Scientist: The target is a DUF4440 domain-containing protein from Actinomycetes: MTDGDEGSVSDRPEIDTEVEAVVDRFFTAFTDGAEHTEAILTEVLLPEAVIVSAAGGLTVYDVRAFTEPRVALLRSGTLAGFREWRTEGRTGLFGDVAQHWRSYAKAWTQDGVERHGAGTKSLQLVRTSAGWRISAVLWDDERA

The starting nanobody, numbered sequentially along its chain, is: EVQLVESGGGLVQAGGSLRLSCVASGIGSSLYAVAWYRQPPGNERDWVATITPVATSYADSVKGRFTVSRDNAKNTLYLQMNSLEPEDTATYYCWDFYEDIWGQGTLVTVSS

Here is the predicted structure of the unmutated complex.
């Protein structure tokens, strides 16, 4: 299957940038204060998105169950100094679907001691009339 | 390795009380930003309460009946549950935001 594929299936920098921007907004949703977190997550996640953590055993969240406790933490102001950022990653695109594999690092302060962690997220995305949206997020954290 | 262990569950009559404990162990463990969740039989985990160094918050279904507290010297989180109802029957879990780890849970059964 080679006819017509070079123009229709080639990764375009603008489309990669759009998918990467959605992923970036997901990662940074927790840095702009609690009043922005819910709005950002609603924008970047499909309402029916499935969110799965393997970090401490298997937990399956819907969007609300994932979002509510994290927004509550942010409203308390206790996550000052918490940061999470992307490290290595790649995006696969085909038409209106994408997958994104992303390593990340995180840092925070507990009792005056800086702590660090890392992990990897697997994200699935779909293009909608309103733009790219995340349909699934799975992750695990590195063990010490 | 950081670990969380819940205890204090059991069988209690409606209107009764229980206190659950969540003990953190392991190098670097700290119960700074933690939450209680519960999983009723055959259902998904539901948020119950969150505690941080500066604030607490509660699900509407437990406000006024449940109180979360922390003893930093013992590295222990508590959930005091009063005026228990049959719909409070669940396995209760604690969750640490920073480490993103869960305990194994403790079963609470509230009978009519």
């Amino acid at each position: 299957m080679t006819d017509g594929d070079e123009g229709s299936v080639s990764d375009r920098p603008e489309i990669d940038t759009e998918v990467e921007a959605v992923v970036d907004r997901f990662f940074t949703a927790f840095t702009d204060g609690a009043e922005h977190t819910e709005a950002i997550l609603t924008e970047v996640l499909l309402p029916e998105a499935v969110i799965v953590s393997a970090a401490g055993g298997l937990t399956v969240y819907d969007v609300r169950a994932f979002t509510e406790p994290r927004v509550a933490l942010l409203r308390s102001g206790t996550l000052a100094g918490f940061r999470e950022w992307r490290t290595e990653g790649r995006t696969g695109l085909f038409g209106d679907v994408a997958q994104h594999w992303r390593s990340y690092a995180k840092a925070w302060t507990q009792d005056g001691v800086e702590r660090h962690g890392a992990g990897t997220k697997s994200l699935q995305l779909v293009r909608t009339s309103a733009g790219w949206r995340i349909s699934a997020v799975l992750w695990d954290d590195e063990r010490a | 390795e950081v670990q969380l262990v819940e205890s204090g569950g059991g069988l209690v009559q409606a209107g009764g009380s229980l206190r659950l404990s969540c003990v953190a162990s392991g190098i670097g463990s700290s119960l700074y930003a933690v939450a209680w969740y519960r999983q009723p039989p055959g259902n998904e985990r539901d948020w119950v309460a969150t505690i941080t160094p500066v604030a607490t918050s509660y699900a509407d279904s437990v406000k006024g009946r449940f109180t979360v507290s922390r003893d930093n010297a013992k590295n222990t989180l508590y959930l005091q549950m009063n005026s228990l109802e049959p719909e409070d029957t669940a396995t209760y879990y604690c969750w640490d935001f920073y480490e993103d780890i869960w305990g194994q849970g403790t079963l609470v059964t509230v009978s009519s």

Colleague: All structures and binding changes here are computed predictions for each variant, not measurements.

Scientist: The first round is W95E, in the nanobody's CDR3, where Trp95 rests against the target's helical Pro69 and Arg70. Suppose it is present. Is the predicted binder a poorer one?

Colleague: Yes, a poorer one, and it has no reliable pose. Glutamate might seem a partner for arginine, but it probably cannot replace the broad ring covering this helix. The starting design remains the incumbent.

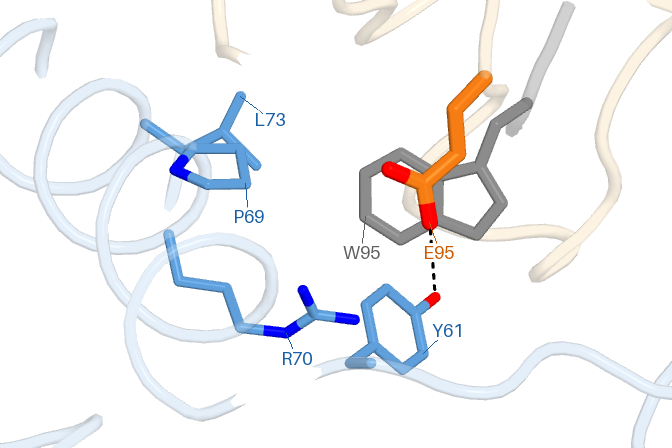
W95E beside target Pro69 and Arg70, with the old side chain gray, the new one orange and target residues blue. Only one of the repeated predictions is pictured each time, with dashes for its possible hydrogen bonds; the text counts only contacts that most of the models share.

Scientist: Y32K/W95V changes that tryptophan and CDR1's Tyr32, which touches target Gln110 and hydrogen-bonds to Asp111. Does it bring about stronger predicted binding?

Colleague: No, predicted binding weakens greatly, and the placement is uncertain. Losing two aromatic contacts may be the cause, though I can't divide the blame.

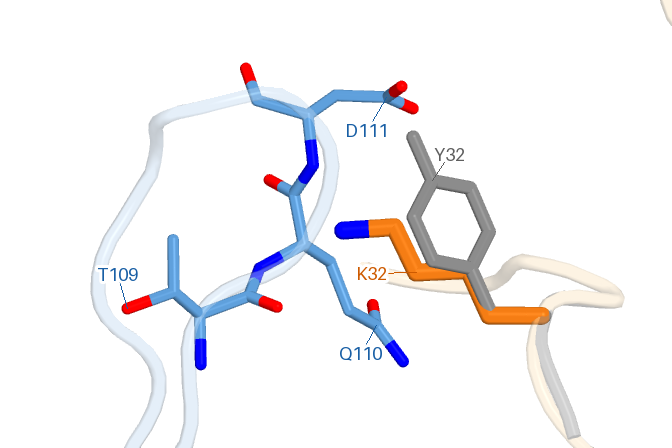
Y32K laid onto the incumbent's pose, near target Gln110 and Asp111.

Scientist: In CDR2, Pro53 just grazes target Thr78. Would P53G be expected to raise or lower binding relative to the incumbent?

Colleague: Raise it, most likely, so P53G joins the incumbent. Gly53 makes no lasting contact, so contacts don't explain the gain. Perhaps a freer backbone lets the loop settle better.

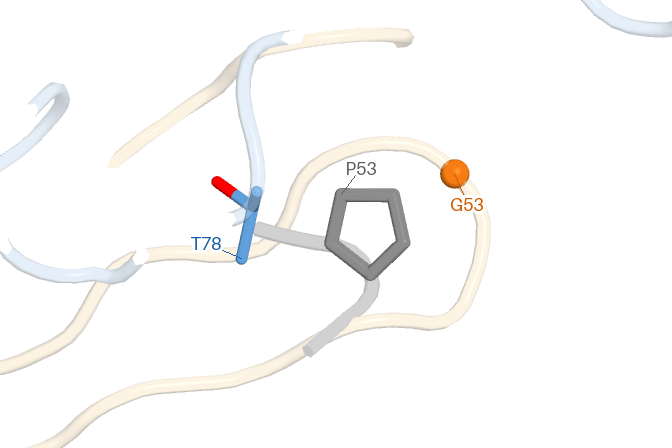
P53G near target Thr78.

Scientist: Next is Y32R/Y98D. Tyr32 touches target Gln110. CDR3's Tyr98 lies against target Leu79, Phe82 and Trp108, and its backbone hydrogen-bonds to Lys106. Does the pair render the binder less effective?

Colleague: Yes, far less effective in the prediction, with no dependable pose. A short, charged aspartate seems ill suited to that hydrophobic patch, but Arg32 may contribute too.

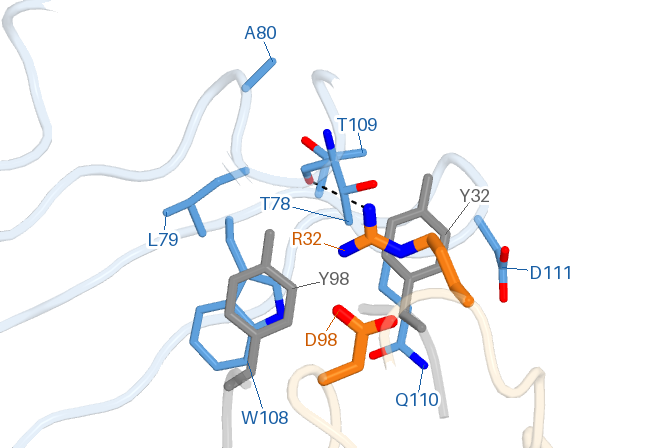
Y32R/Y98D with target Leu79, Trp108, Gln110 and Asp111.

Scientist: CDR2's Thr52 touches and hydrogen-bonds to target Thr78. Does the T52Y variant hold on more tightly?

Colleague: Seemingly not; its predicted grip loosens. Tyr52 reaches target Leu73, Thr78 and Leu79 and bonds to Thr78's backbone, so the contacts don't explain the loss. The larger ring may disturb the fit nearby. We keep threonine.

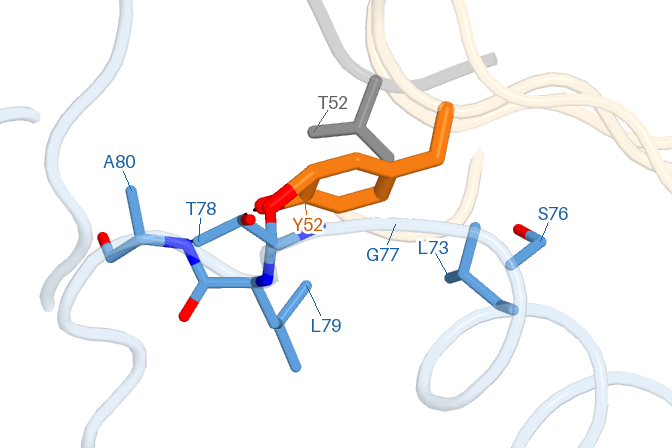
T52Y among target Leu73, Thr78 and Leu79.

Scientist: Suppose S30Q/D100S is present. CDR1's Ser30 hydrogen-bonds to target Gln110, while CDR3's Asp100 bonds to target Ser53 and Tyr61 and forms a salt bridge with Arg70. Is the binder poorer?

Colleague: Yes, it is predicted to be much poorer, and no clear pose emerges. Serine lacks the charge for that salt bridge, a plausible cause, although Gln30 arrives with it.

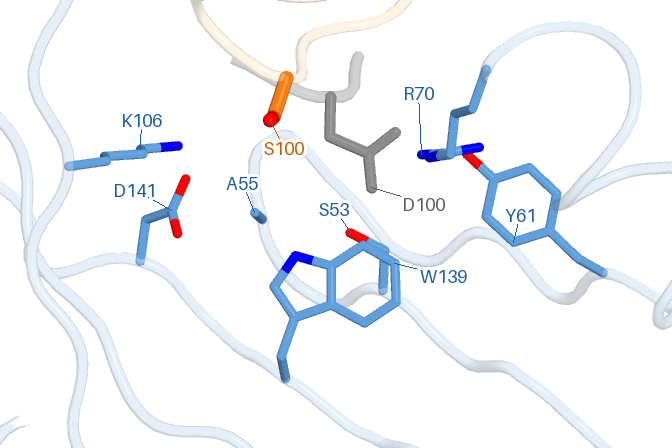
D100S with target Ser53, Tyr61 and Arg70.

Scientist: CDR3's Phe97 nestles among target Leu73, Leu79 and Phe82. Does F97I bring about stronger binding?

Colleague: No, computed binding weakens sharply from this one change, leaving the pose unresolved. Being hydrophobic is apparently not enough. A shorter, branched isoleucine probably cannot fill the space as the flat ring does.

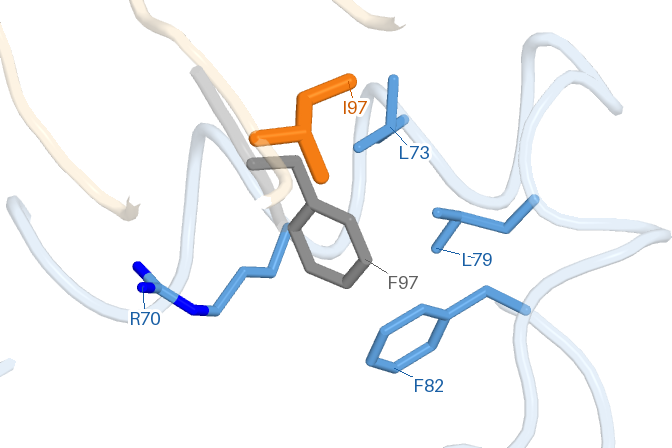
F97I among target Leu73, Leu79 and Phe82.

Scientist: Y98R replaces the tyrosine lying against target Leu79, Phe82 and Trp108. Would it raise or lower binding?

Colleague: Neither; predicted binding stays about the same, and the incumbent stands. Arg98 keeps the Trp108 contact and hydrogen-bonds to target Gln110. Meanwhile the binder's Tyr32 picks up Leu79 and Trp108, and its Thr52 bonds to Thr78's backbone. These gains may offset the lost ring, and arginine's long, flat-ended side chain can itself lie along an aromatic surface.

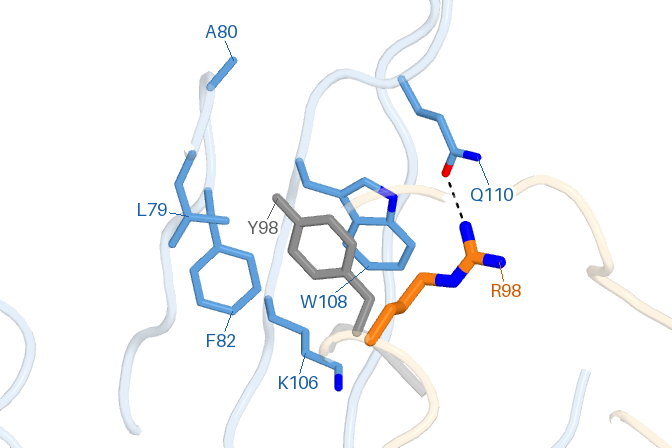
Y98R with target Leu79, Phe82, Trp108 and Gln110.

Scientist: A55S/D100F changes CDR2's Ala55, which touches target Thr78, and Asp100, the partner of target Ser53, Tyr61 and Arg70. Does it render the binder less effective?

Colleague: Yes, much less effective as modelled, with no trustworthy placement. Phenylalanine can make none of aspartate's polar side-chain bonds, which I suspect matters most, but Ser55 isn't tested separately.

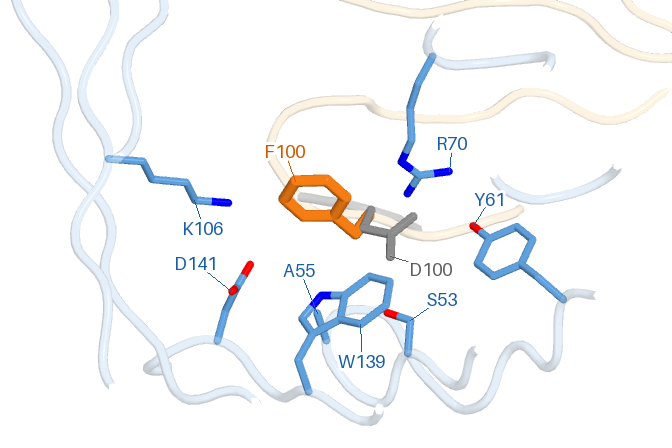
D100F laid onto the incumbent's pose, near target Ser53, Tyr61 and Arg70.

Scientist: CDR1's Ala33 only brushes target Leu79, and CDR2's Thr50 meets target Leu73 and Ser76. Does the A33L/T50L variant hold on more tightly?

Colleague: Seemingly not; the modelled grip loosens. Leu33 touches target Thr78, while Leu50 keeps Leu73 but loses Ser76. The added bulk may sit awkwardly against the helix end and its adjoining loop, though either change could be responsible.

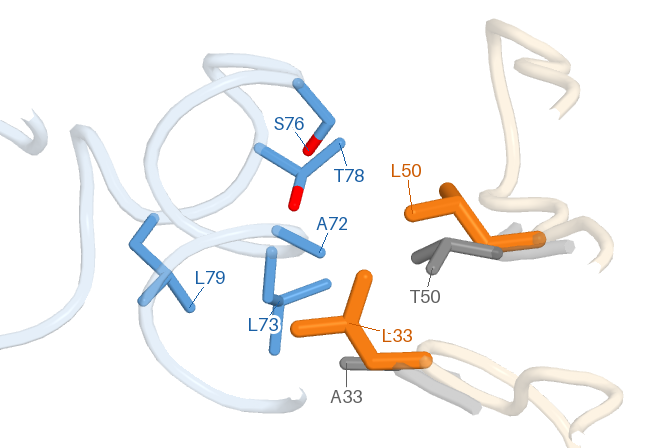
A33L/T50L with target Leu73, Ser76, Thr78 and Leu79.

Scientist: Suppose we have T56Y/W95V. CDR2's Thr56 has no regular target contact, and Trp95 covers target Pro69 and Arg70. Is this a poorer binder?

Colleague: Yes, far poorer by prediction, and without a settled pose. Valine never appears alone, but every variant lacking Trp95 loses ground, suggesting that the helix needs a large surface against it.

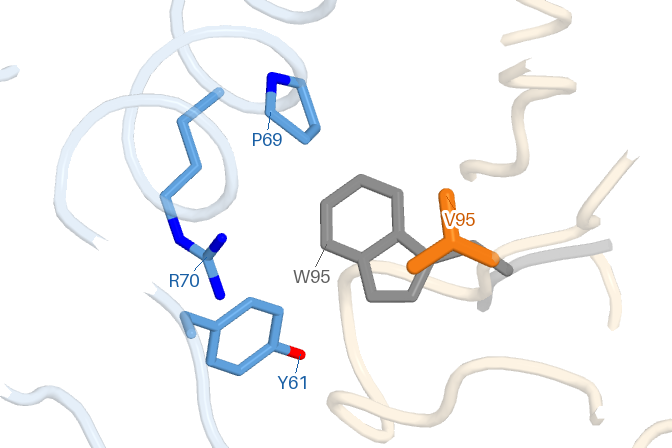
W95V with target Tyr61, Pro69 and Arg70.

Scientist: D100Q is a single change to the aspartate linking target Ser53, Tyr61 and Arg70. Does stronger binding result?

Colleague: No, predicted binding falls steeply, and the pose is undetermined. This isolates position 100. Glutamine can hydrogen-bond, but it is longer and neutral, so the site probably needs aspartate's charge, its short reach, or both.

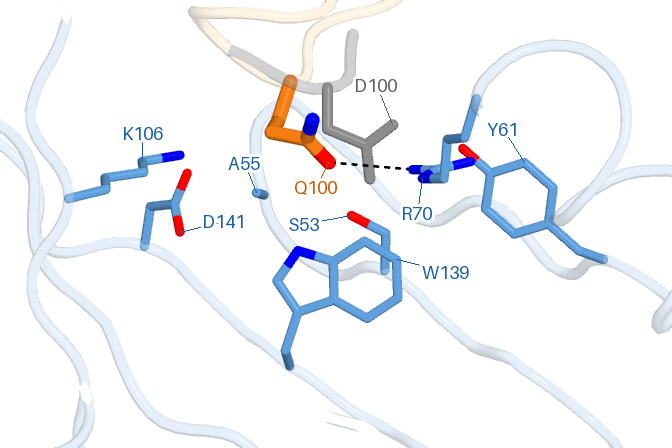
D100Q with target Ser53, Tyr61 and Arg70.

Scientist: A33W/Y98W replaces Ala33, at the edge of target Leu79, and Tyr98, against target Leu79, Phe82 and Trp108. Would you expect it to raise or lower binding?

Colleague: Raise it, most likely, and both changes enter the incumbent. The pose shifts. Trp33 meets target Thr78, Leu79, Phe82 and Trp108. Trp98 keeps the backbone bond to Lys106 and spreads over Phe82, Lys106 to Trp108, and Arg115 to Gly117. The binder's Asp100 also settles against Tyr61. The broad rings plausibly cover the hydrophobic patch and adjacent strands more fully, but neither can take the credit alone.

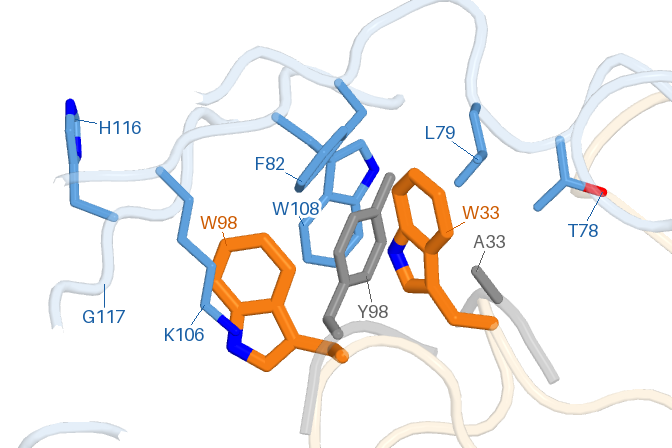
A33W/Y98W with target Leu79, Phe82, Lys106, Trp108 and His116.

Scientist: V54E/W98Y changes CDR2's Val54, now without a consistent contact, and Trp98, which spans those target strands. Does it render the binder less effective?

Colleague: Yes, the prediction is far less effective. Tyr98 retains target Phe82, Lys106 and Trp108 but loses Ala107 and Arg115 to Gly117. Glu54 finds no steady partner, and the binder's Trp33 gains a bond to target Thr78's backbone. Reduced strand coverage is a likely cause, though the added charge could matter.

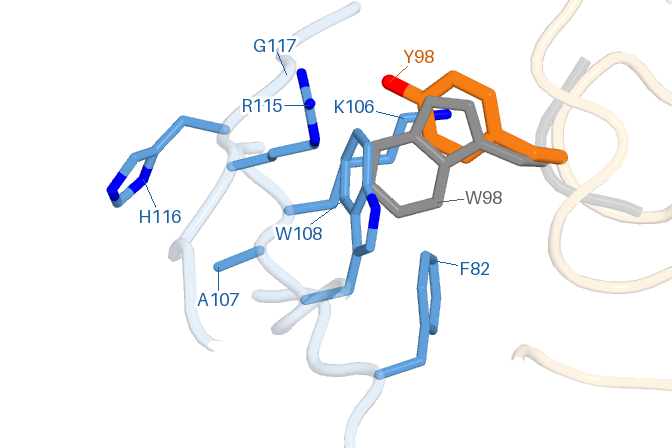
W98Y with target Phe82, Lys106, Trp108 and Arg115 to Gly117.

Scientist: CDR2's Ser57 skims target Ser76, and CDR3's Ile101 rests against target Gly56. Does the S57G/I101M variant hold on more tightly?

Colleague: Seemingly yes; its predicted grip tightens, making it the incumbent. Gly57 has no persistent contact, Met101 still meets target Gly56, and the binder's Trp33 gains target Arg115. Either added flexibility could ease the fit, but the contacts don't tell us which helps.

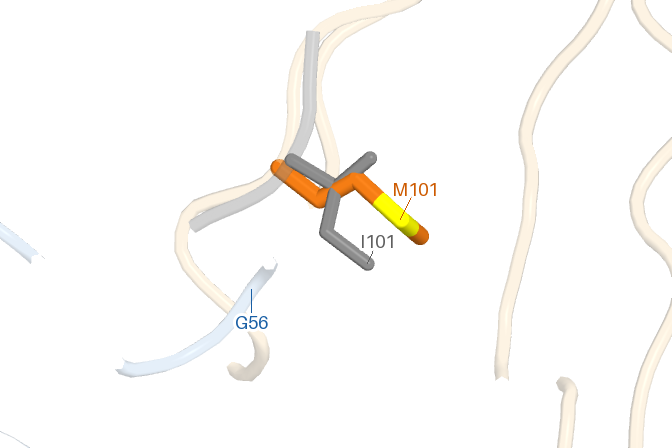
I101M beside target Gly56.

Scientist: Suppose G57N/W98Y is present, replacing the contact-free Gly57 and the Trp98 that stretches from target Phe82 to His116. Is the binder poorer?

Colleague: Yes, much poorer in the model. Asn57 touches target Ser76, while Tyr98 keeps only Lys106 and Trp108. The binder's Trp33 trades target Arg115 for Leu79 and Phe82, and its Glu99 loses a salt bridge to Arg115. Both returns to tyrosine shrink strand coverage, which points to Trp98 mattering, although each comes with another change.

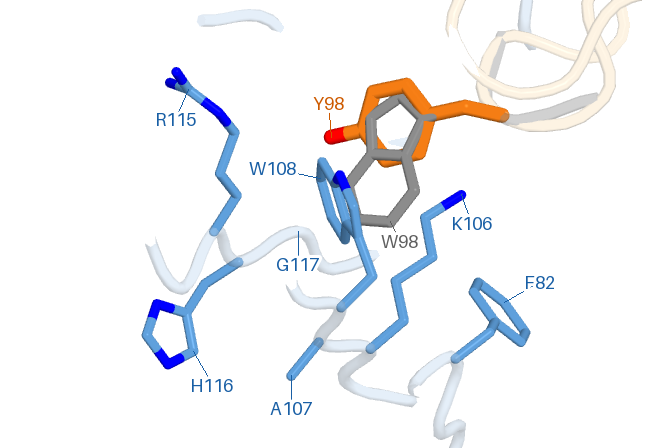
W98Y with target Phe82, Lys106, Trp108, Arg115 and His116.

Scientist: Y32E/D100L changes Tyr32, against target Gln110, and Asp100, still bonded to target Ser53, Tyr61 and Arg70. Does it bring about stronger binding?

Colleague: No, predicted binding weakens greatly, with no credible pose. Leucine resembles aspartate in shape but cannot make its polar bonds, consistent with the other replacements there. Glu32's share is unknown.

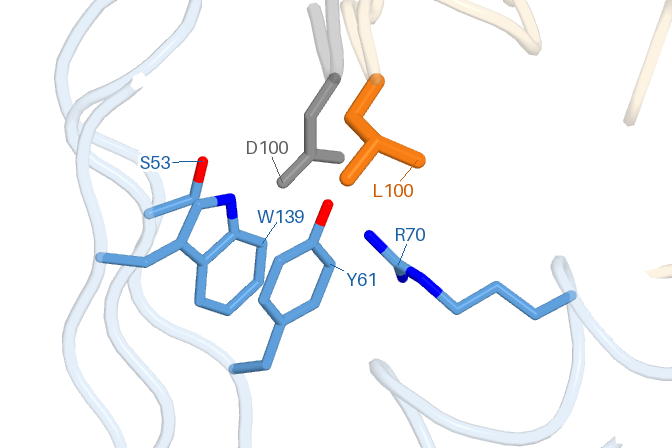
D100L laid onto the incumbent's pose, near target Ser53, Tyr61 and Arg70.

Scientist: Which design comes out best overall?

Colleague: The one carrying A33W/P53G/S57G/Y98W/I101M. It is predicted to bind far better than the start, with moderate confidence in its interface. Its sequence is: EVQLVESGGGLVQAGGSLRLSCVASGIGSSLYWVAWYRQPPGNERDWVATITGVATGYADSVKGRFTVSRDNAKNTLYLQMNSLEPEDTATYYCWDFWEDMWGQGTLVTVSS

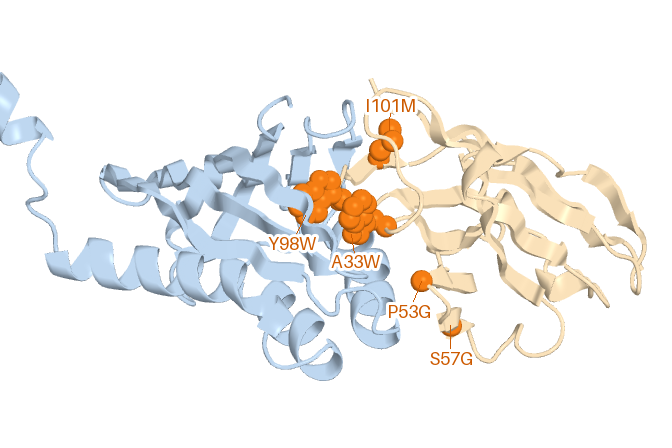
The final complex, with the target pale blue, the binder pale orange and side chains that differ from the start as orange spheres.

Scientist: So what does this target want from a binder?

Colleague: The predictions favor an aromatic CDR3 with a well-placed negative charge. Trp95 covers the target helix at Pro69, Arg70 and Leu73, Phe97 fills the patch formed by Leu73, Leu79, Phe82 and Trp108, and Asp100 ties together Ser53, Tyr61 and Arg70. Single changes support all three positions.

They also favor tryptophans at binder positions 33 and 98, against the target strands bearing Trp108 and Arg115, though that evidence comes from paired changes. In CDR2 they favor glycine at 53 and the small threonine at 52, while Gly57 and CDR3's Met101 are supported only together.

Avoid shrinking the rings at 95 and 97, neutralizing Asp100, or putting a bulky ring at 52. Be wary of returning to tyrosine at 98 beside Trp33, and of charges at 32, though neither is tested alone. Touching more target residues does not by itself improve predicted binding.